# Side-chain swaps in a minibinder for a YlxR family protein

The target was a YlxR family protein from Micrococcaceae.

Target sequence: MARTTREGGDGARMKLHQQRTCIGCRTITSKNELLRWVLNEGTPLRAVSLDLQGSAFGRGTWTHGTQKCVRQAVQRKAFARAFRSAVDDSQVVQEFTAYEDQLAARQQSGKHDESGSEI

Starting binder sequence: MSFRERIEREINRLMEILQDIFDDIEDLFDRRFYALGGYDDPEETEEYRRRGLLPSEEEKREARRYYNEYIRIYENLYRYYYRKYQEAVRLLQ

Structure prediction before any mutation:
Amino acid sequence: MARTTREGGDGARMKLHQQRTCIGCRTITSKNELLRWVLNEGTPLRAVSLDLQGSAFGRGTWTHGTQKCVRQAVQRKAFARAFRSAVDDSQVVQEFTAYEDQLAARQQSGKHDESGSEI
Amino acid sequence: MSFRERIEREINRLMEILQDIFDDIEDLFDRRFYALGGYDDPEETEEYRRRGLLPSEEEKREARRYYNEYIRIYENLYRYYYRKYQEAVRLLQ
Repeated sequence: MARTTREGGDGARMKLHQQRTCIGCRTITSKNELLRWVLNEGTPLRAVSLDLQGSAFGRGTWTHGTQKCVRQAVQRKAFARAFRSAVDDSQVVQEFTAYEDQLAARQQSGKHDESGSEI
Repeated sequence: MSFRERIEREINRLMEILQDIFDDIEDLFDRRFYALGGYDDPEETEEYRRRGLLPSEEEKREARRYYNEYIRIYENLYRYYYRKYQEAVRLLQ
């Protein structure tokens, strides 16, 4: 619940602009801690996909970059609610797991060549 | 820089601004949904009830007023920049 008097000024503006709601756990937190998800307009039609650069146009939604929040969002059908339509979220957990694995491998090796599609 | 290149850069800048505002509006809808006691499934609703986290009618009324006002402000801002975007696109036609 928003506080209207003191936080309605600078505090509320700061929170709105730099924060997002994780649809997995529903916590409002810094955008820096979240991953953006979008609908892939190509194929399969309306597939939810990870937007690592944050530059994909269109409707987006956000989760923490954790297995717990990503899986909760899929299990609870939160992507369909967030996108206000039926969506294909069947690849979301697999896509996140691949991203997570690539990130971990890069950090472990330090100089890993051919790191896949990680930008 | 050519006139066309300057306009194309302006279009790209406006598209980024519009995307940011759109994301803000979408997040305001999510915040409003949860502030009104909206949850994705009944088991979560029951958990929130047990924790005393379901909003009162007064809290829901305040949340509607708060988030609806911000949504209206951001929608007006989106429309302003969308008109600027349309004007820029017409300069290339």

All structures and effects on binding described here were computed by a model, and none was measured in a laboratory.

## Trial 1: phenylalanine 22 to tryptophan, aspartate 27 to leucine

For these two swaps in helix 1, the model expected binding to fall sharply. Binder Phe22 had rested against target Arg59, while binder Asp27 lay against target Arg20 and hydrogen-bonded to both the backbone and side chain of target Thr21. The variant could not be placed reliably. A leucine side chain cannot make those bonds, but the bulkier tryptophan may also have contributed. The starting design remained the baseline.

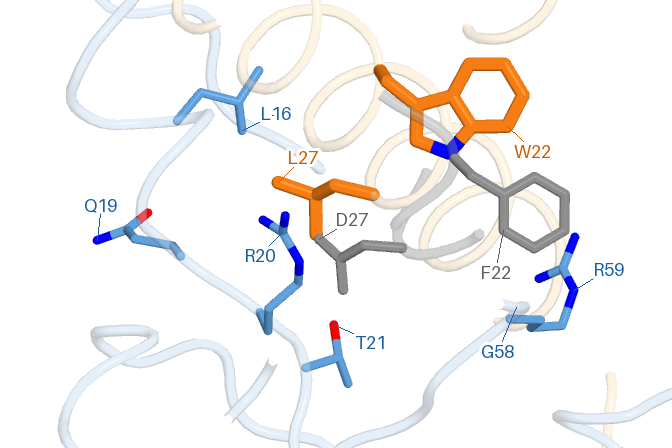
Binder aspartate 27 to leucine and phenylalanine 22 to tryptophan, old side chains gray and new ones orange, with target Arg20, Thr21 and Arg59 in blue. Throughout, dashed lines are the polar contacts of just the one model drawn; the text counts only contacts that most of the models share.

## Trial 2: phenylalanine 22 to glutamate, aspartate 23 to glutamine

This helix 1 pair had essentially no predicted effect on binding. Binder position 22 lost its contact with target Arg59, and position 23 exchanged a salt bridge to target Arg36 for glancing contacts. Binder Gln19 also lost a hydrogen bond, and binder Glu26 a salt bridge. The contacts did not explain why these losses cost so little. Neither swap was kept.

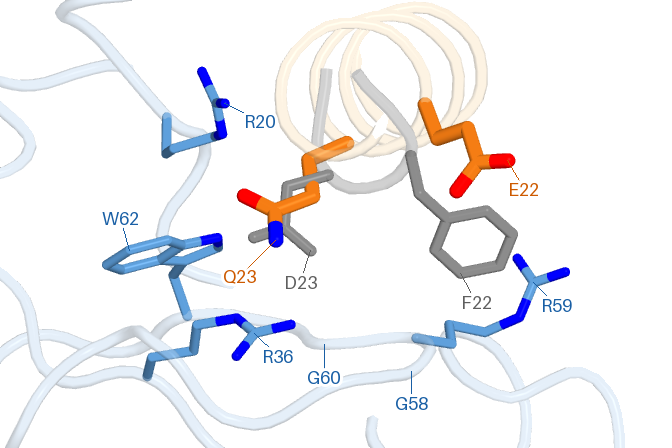
Binder aspartate 23 to glutamine and phenylalanine 22 to glutamate, with target Arg36, Arg59 and Trp62.

## Trial 3: methionine 15 to phenylalanine, aspartate 40 to glutamine

On this prediction, the two swaps would make binding weaker. In the binder, Met15 of helix 1 had leaned on target Phe57, and loop residue Asp40 had formed salt bridges with target Arg26 and Arg81. The variant's placement was uncertain, and it was dropped. Removing a negative charge between arginines was a plausible cause, though inseparable from the change at position 15.

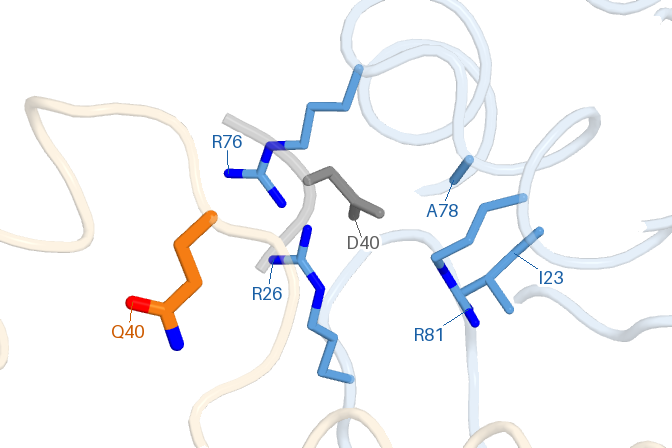
Binder aspartate 40 to glutamine, laid onto the baseline pose, with target Arg26, Arg76 and Arg81.

## Trial 4: tyrosine 70 to asparagine

For asparagine at this helix 3 position, the model expected binding to hold. The tyrosine ring had lain against target Leu16, which the shorter side chain only grazed. That ring contact therefore seemed dispensable. The baseline stayed unchanged.

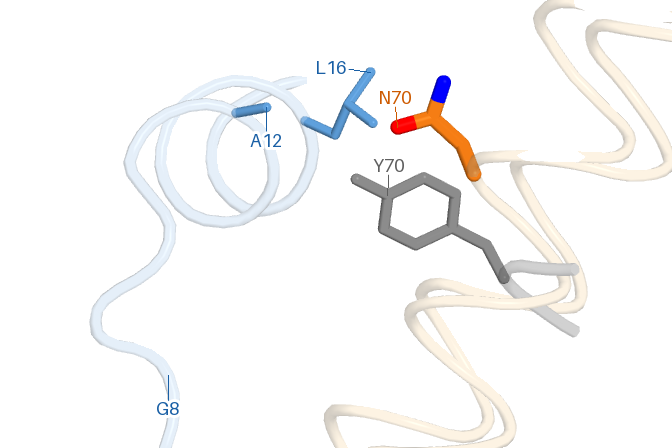
Binder tyrosine 70 to asparagine, with target Ala12 and Leu16.

## Trial 5: arginine 31 to valine

Valine at this helix 1 position was predicted to be unfavorable. Binder Arg31 had lain against target Leu16 and Ile28 and hydrogen-bonded to the backbone of target Gln19. Valine offers neither the reach nor a side-chain hydrogen-bond donor, which may explain why the model found no convincing arrangement. Arginine was retained.

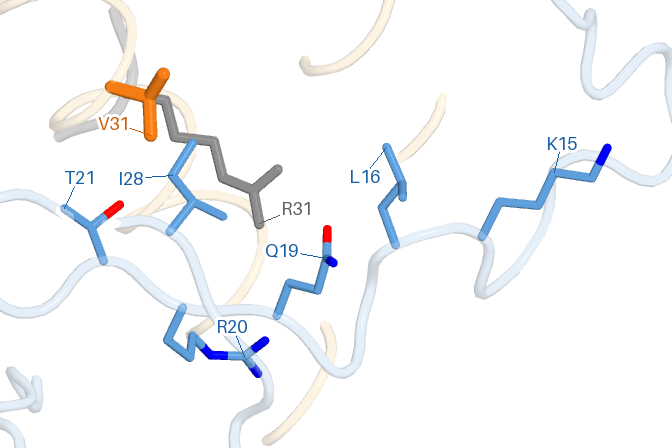
Binder arginine 31 to valine, with target Leu16, Gln19 and Ile28.

## Trial 6: glutamate 16 to histidine, tyrosine 70 to asparagine

On this prediction, the pair would make binding stronger. In helix 1, binder Glu16 had made no consistent contact, whereas histidine brushed target Phe57. The binder shifted, bringing its Asp23 against target Trp62, while its positions 28 and 70 lost contact with target Leu16. Because the asparagine alone had been neutral, the histidine probably mattered, either by itself or in combination, although its light contact hardly explained the gain. Both swaps entered the baseline.

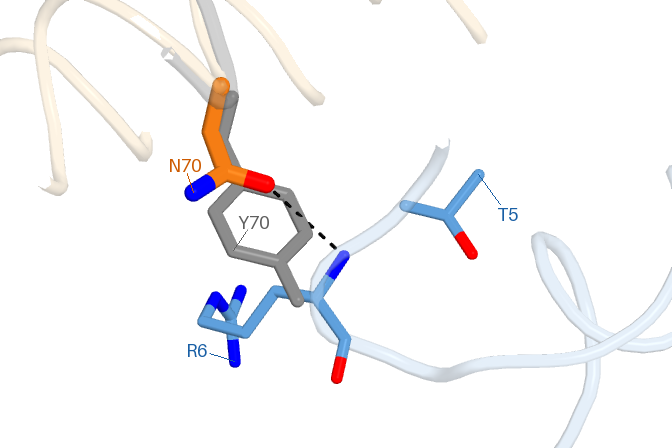
Binder tyrosine 70 to asparagine, with the old binder laid onto the new pose, beside target Thr5 and Arg6.

## Trial 7: aspartate 20 to glutamate, arginine 65 to serine

With these swaps, binding was expected to hold. Binder Asp20, in helix 1, had only skimmed target Arg20 and Lys31, and the longer glutamate formed salt bridges with both. Binder position 65, in helix 3, had no lasting contact either way. The new bridges may have been offset by the cost of shedding water, or by binder Asp23 losing target Trp62. Neither swap was adopted.

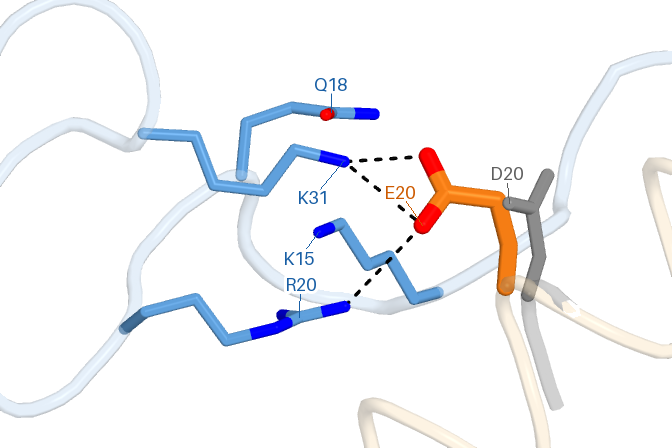
Binder aspartate 20 to glutamate, with target Arg20 and Lys31.

## Trial 8: tyrosine 39 to glutamine

This loop swap had no appreciable effect on computed binding. The tyrosine had rested on target Arg26, and glutamine hydrogen-bonded to it instead. Binder Asp24 gained a hydrogen bond to target His17, while binder Asp23 lost touch with target Trp62. The exchanges apparently balanced, and tyrosine stayed.

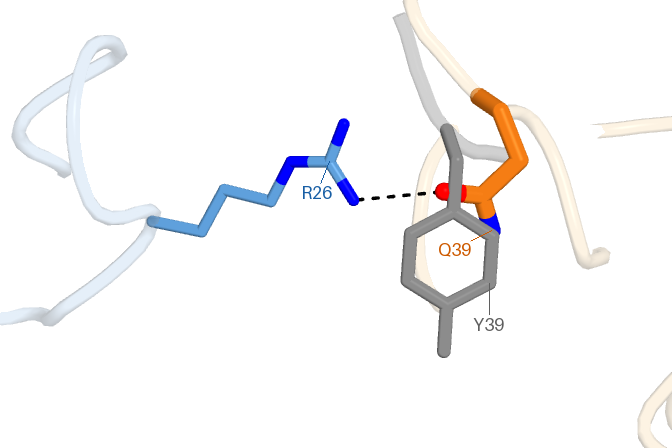
Binder tyrosine 39 to glutamine, with target Arg26.

## Trial 9: tyrosine 34 to glutamine

On this prediction, glutamine here would make binding much weaker. Binder Tyr34, in helix 1, had pressed against target Thr21 and Arg26 and hydrogen-bonded to target Arg81. No dependable complex emerged, and the swap was discarded. Since glutamine can also form hydrogen bonds, the ring's broad surface and reach were probably what mattered.

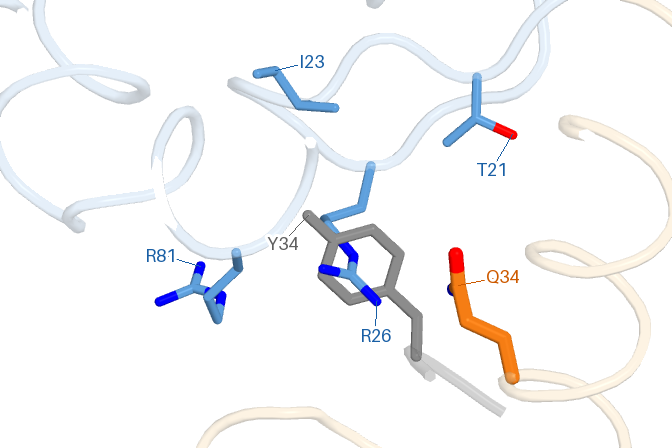
Binder tyrosine 34 to glutamine, with target Thr21, Arg26 and Arg81.

## Trial 10: aspartate 27 to glutamine, phenylalanine 29 to glutamine

For these two glutamines in helix 1, the model expected binding to fall. Binder Asp27 had hydrogen-bonded to target Thr21, whereas binder Phe29 had scarcely reached target Arg84. The variant had no clear placement and was set aside. As in trial 1, losing the short, charged acceptor was a likely cause, but a second swap again prevented a firm assignment.

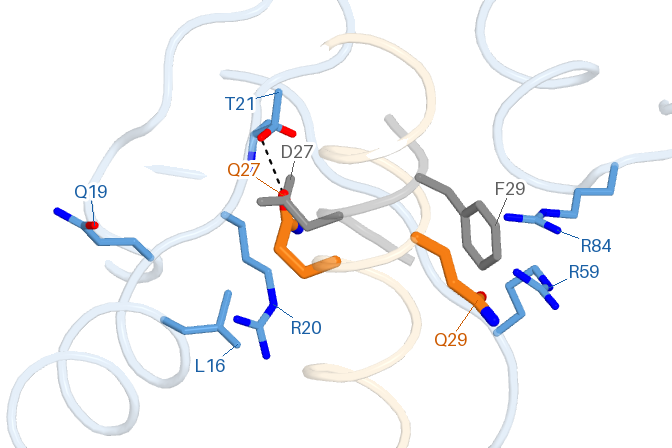
Binder aspartate 27 and phenylalanine 29 each to glutamine, with target Arg20, Thr21 and Arg84.

## Trial 11: aspartate 23 to tryptophan

Tryptophan here was predicted to be strongly unfavorable. Binder Asp23 had paired with target Arg36 and sat against target Trp62, and the variant could not be positioned with confidence. Glutamine had been tolerated in trial 2, so the ring's bulk seemed a better explanation than lost charge alone. Aspartate remained.

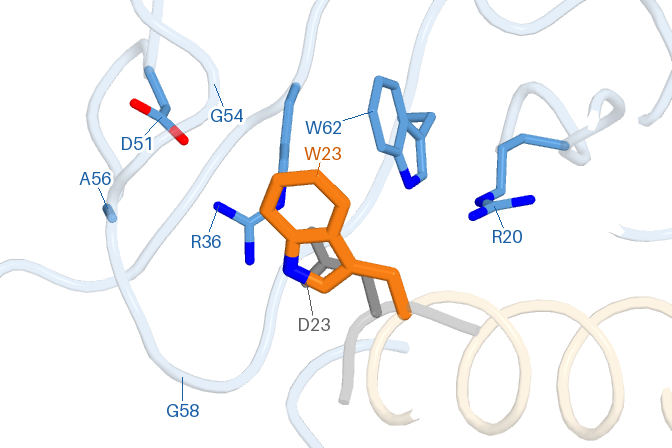
Binder aspartate 23 to tryptophan, with target Arg20, Arg36 and Trp62.

## Trial 12: tyrosine 74 to phenylalanine

On this prediction, removing the hydroxyl would make binding stronger. Binder Tyr74, in helix 3, had merely grazed target Met14, but phenylalanine settled against target Arg13 and Leu16. Binder Leu28 regained its contact with the same leucine, and binder Asp24 hydrogen-bonded to target His17. The less polar ring probably suited a hydrophobic cluster around target Leu16. The swap joined the baseline.

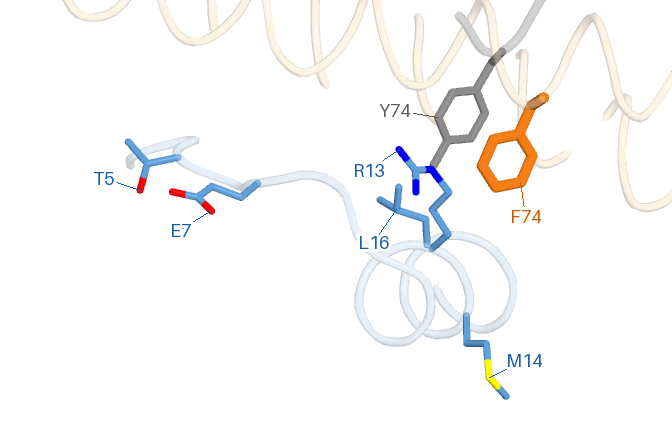
Binder tyrosine 74 to phenylalanine, with target Arg13, Met14 and Leu16.

## Trial 13: aspartate 23 to histidine, glutamate 44 to aspartate

For this pair, the model expected binding to fall steeply. Binder Asp23 had formed a salt bridge with target Arg36, and binder Glu44, in helix 2, with target Arg26 and Arg76. The new complex was too uncertain to interpret. A ring may again have fitted poorly at position 23, or the shorter acid may have missed its partners. Both swaps were dropped.

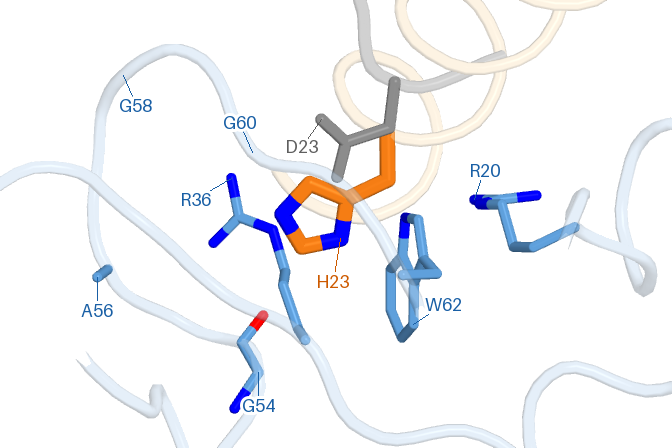
Binder aspartate 23 to histidine, with target Arg20, Arg36 and Trp62.

## Trial 14: aspartate 20 to histidine, tyrosine 66 to histidine

The two histidines were unfavorable in the model. Binder position 20 stayed in marginal contact with target Arg20 and Lys31, but no longer complemented their charge. In binder helix 3, position 66 lost its contact with target Arg6, and positions 70 and 74 lost theirs with target Leu16. Either swap could have been responsible, and the baseline stood.

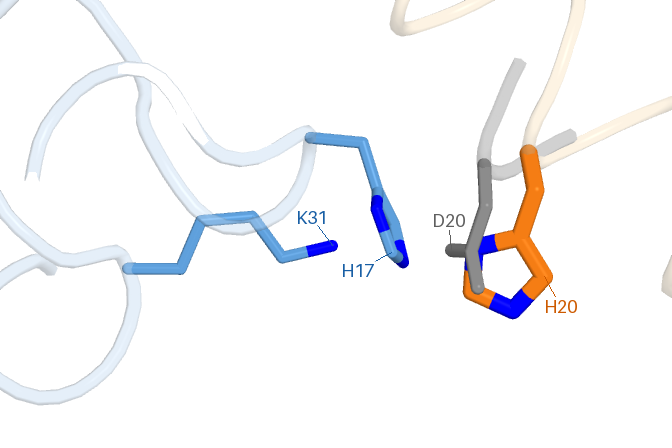
Binder aspartate 20 to histidine, with target His17 and Lys31.

## Trial 15: leucine 28 to phenylalanine

On this prediction, phenylalanine would make binding far weaker. Binder Leu28, in helix 1, had nestled against target Leu16, and the model could not settle the variant on the target. Both side chains are hydrophobic, so the larger, rigid ring probably lacked room. Leucine was kept.

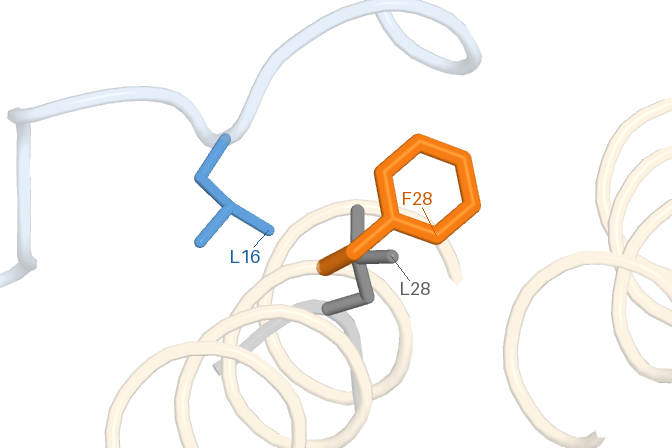
Binder leucine 28 to phenylalanine, with target Leu16.

## Trial 16: arginine 31 to tryptophan, glutamate 44 to glutamine

For these swaps, the model expected a large fall in binding. Binder position 31 gave up target Ile28 and the backbone bond to target Gln19, meeting target Thr21 instead. Binder position 44 traded its salt bridges for packing and a hydrogen bond to the backbone of target Arg76. The binder shifted, and its Leu28 and Phe74 lost contacts. New salt bridges from binder Asp20 apparently could not compensate, and neither swap was retained.

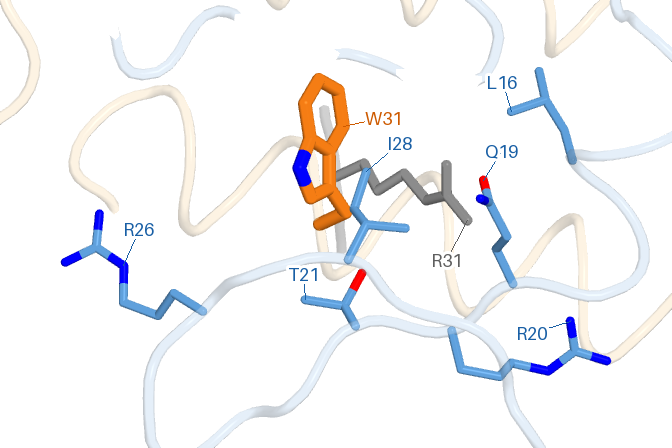
Binder arginine 31 to tryptophan, with target Gln19, Thr21 and Ile28.

## Trial 17: aspartate 24 to alanine, glutamate 26 to valine

Replacing these helix 1 acids was computed to be unfavorable. Binder Asp24 had hydrogen-bonded to target His17 and paired with target Arg20, while binder Glu26 bridged target Arg59 and Arg84. The nonpolar replacements made only faint contacts. Lost charge pairing probably outweighed the polar contacts gained elsewhere, though each acid's share was unknown. Both acids stayed.

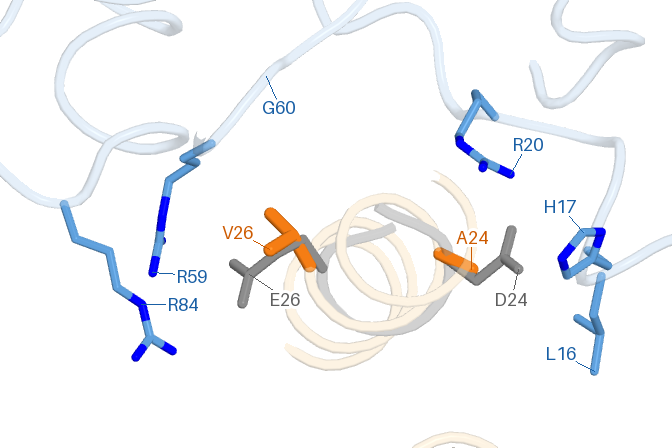
Binder aspartate 24 to alanine and glutamate 26 to valine, with target His17, Arg20, Arg59 and Arg84.

## Trial 18: aspartate 30 to leucine, isoleucine 73 to tyrosine

On this prediction, the two swaps would make binding stronger. In helix 1, binder position 30 exchanged a salt bridge to target Arg81 for packing against target Thr21 and Ala82, whose methyl groups plausibly suited leucine. In helix 3, binder Tyr73 preserved isoleucine's contact with target Arg13, which gained a salt bridge from binder Glu69. Neither swap was tested alone, and both were carried forward.

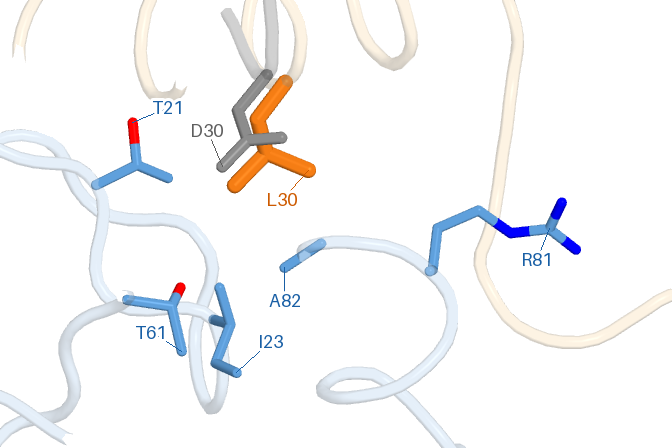
Binder aspartate 30 to leucine, with target Thr21, Arg81 and Ala82.

## Trial 19: methionine 15 to isoleucine, arginine 31 to alanine

For this helix 1 pair, the model expected binding to fall. Binder Ile15 still met target Phe57, but binder Ala31 lost the bond to target Gln19 and hardly reached target Ile28. Binder Leu28 also parted from target Leu16. Together with trial 5, this suggested that losing arginine was the larger cost. The baseline was unchanged.

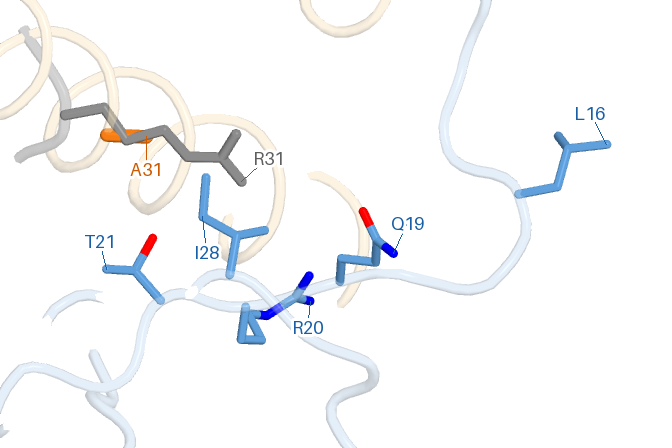
Binder arginine 31 to alanine, with target Gln19, Thr21 and Ile28.

## The final design

The best design of the series carried glutamate 16 to histidine, aspartate 30 to leucine, tyrosine 70 to asparagine, isoleucine 73 to tyrosine and tyrosine 74 to phenylalanine. It was predicted to bind far better than the starting design, and its interface was modelled with confidence.

Final binder sequence: MSFRERIEREINRLMHILQDIFDDIEDLFLRRFYALGGYDDPEETEEYRRRGLLPSEEEKREARRYYNENIRYFENLYRYYYRKYQEAVRLLQ

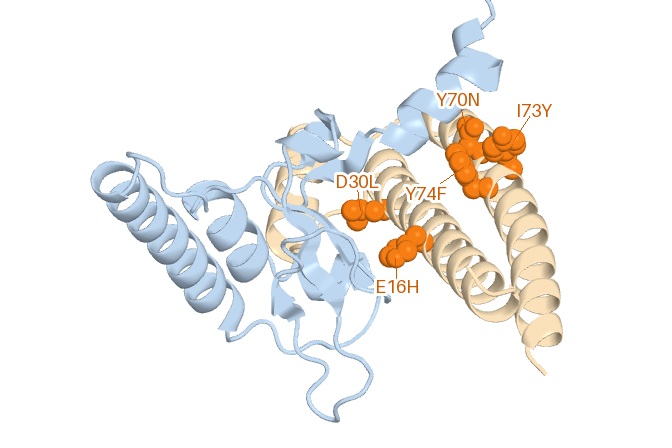
The final complex, with the target pale blue, the binder pale orange and the side chains that differ from the start as orange spheres.

## What the target wants from a binder

The predictions favored acidic side chains facing the target's arginines: binder Asp23 opposite target Arg36, binder Asp24 opposite target Arg20, binder Glu26 between target Arg59 and Arg84, and binder Asp40 and Glu44 beside target Arg26. Most of that evidence came from paired swaps. Helix 1 carried much of the interface, and there the model preferred a short hydrogen-bond acceptor at position 27, arginine's long donor at 31 and tyrosine's ring at 34.

The favored packing placed binder Leu28 and Phe74 around target Leu16, binder Leu30 against target Thr21 and Ala82, binder Met15 and His16 against target Phe57, and helix 3 along target Arg13.

The predictions argued against rings at binder positions 23 and 28, against replacing binder Asp27, Arg31 or Tyr34, and against removing the acids at 24 and 26 together. Extra salt bridges did not reliably improve predicted binding, so the fit of a side chain appeared to matter alongside its charge.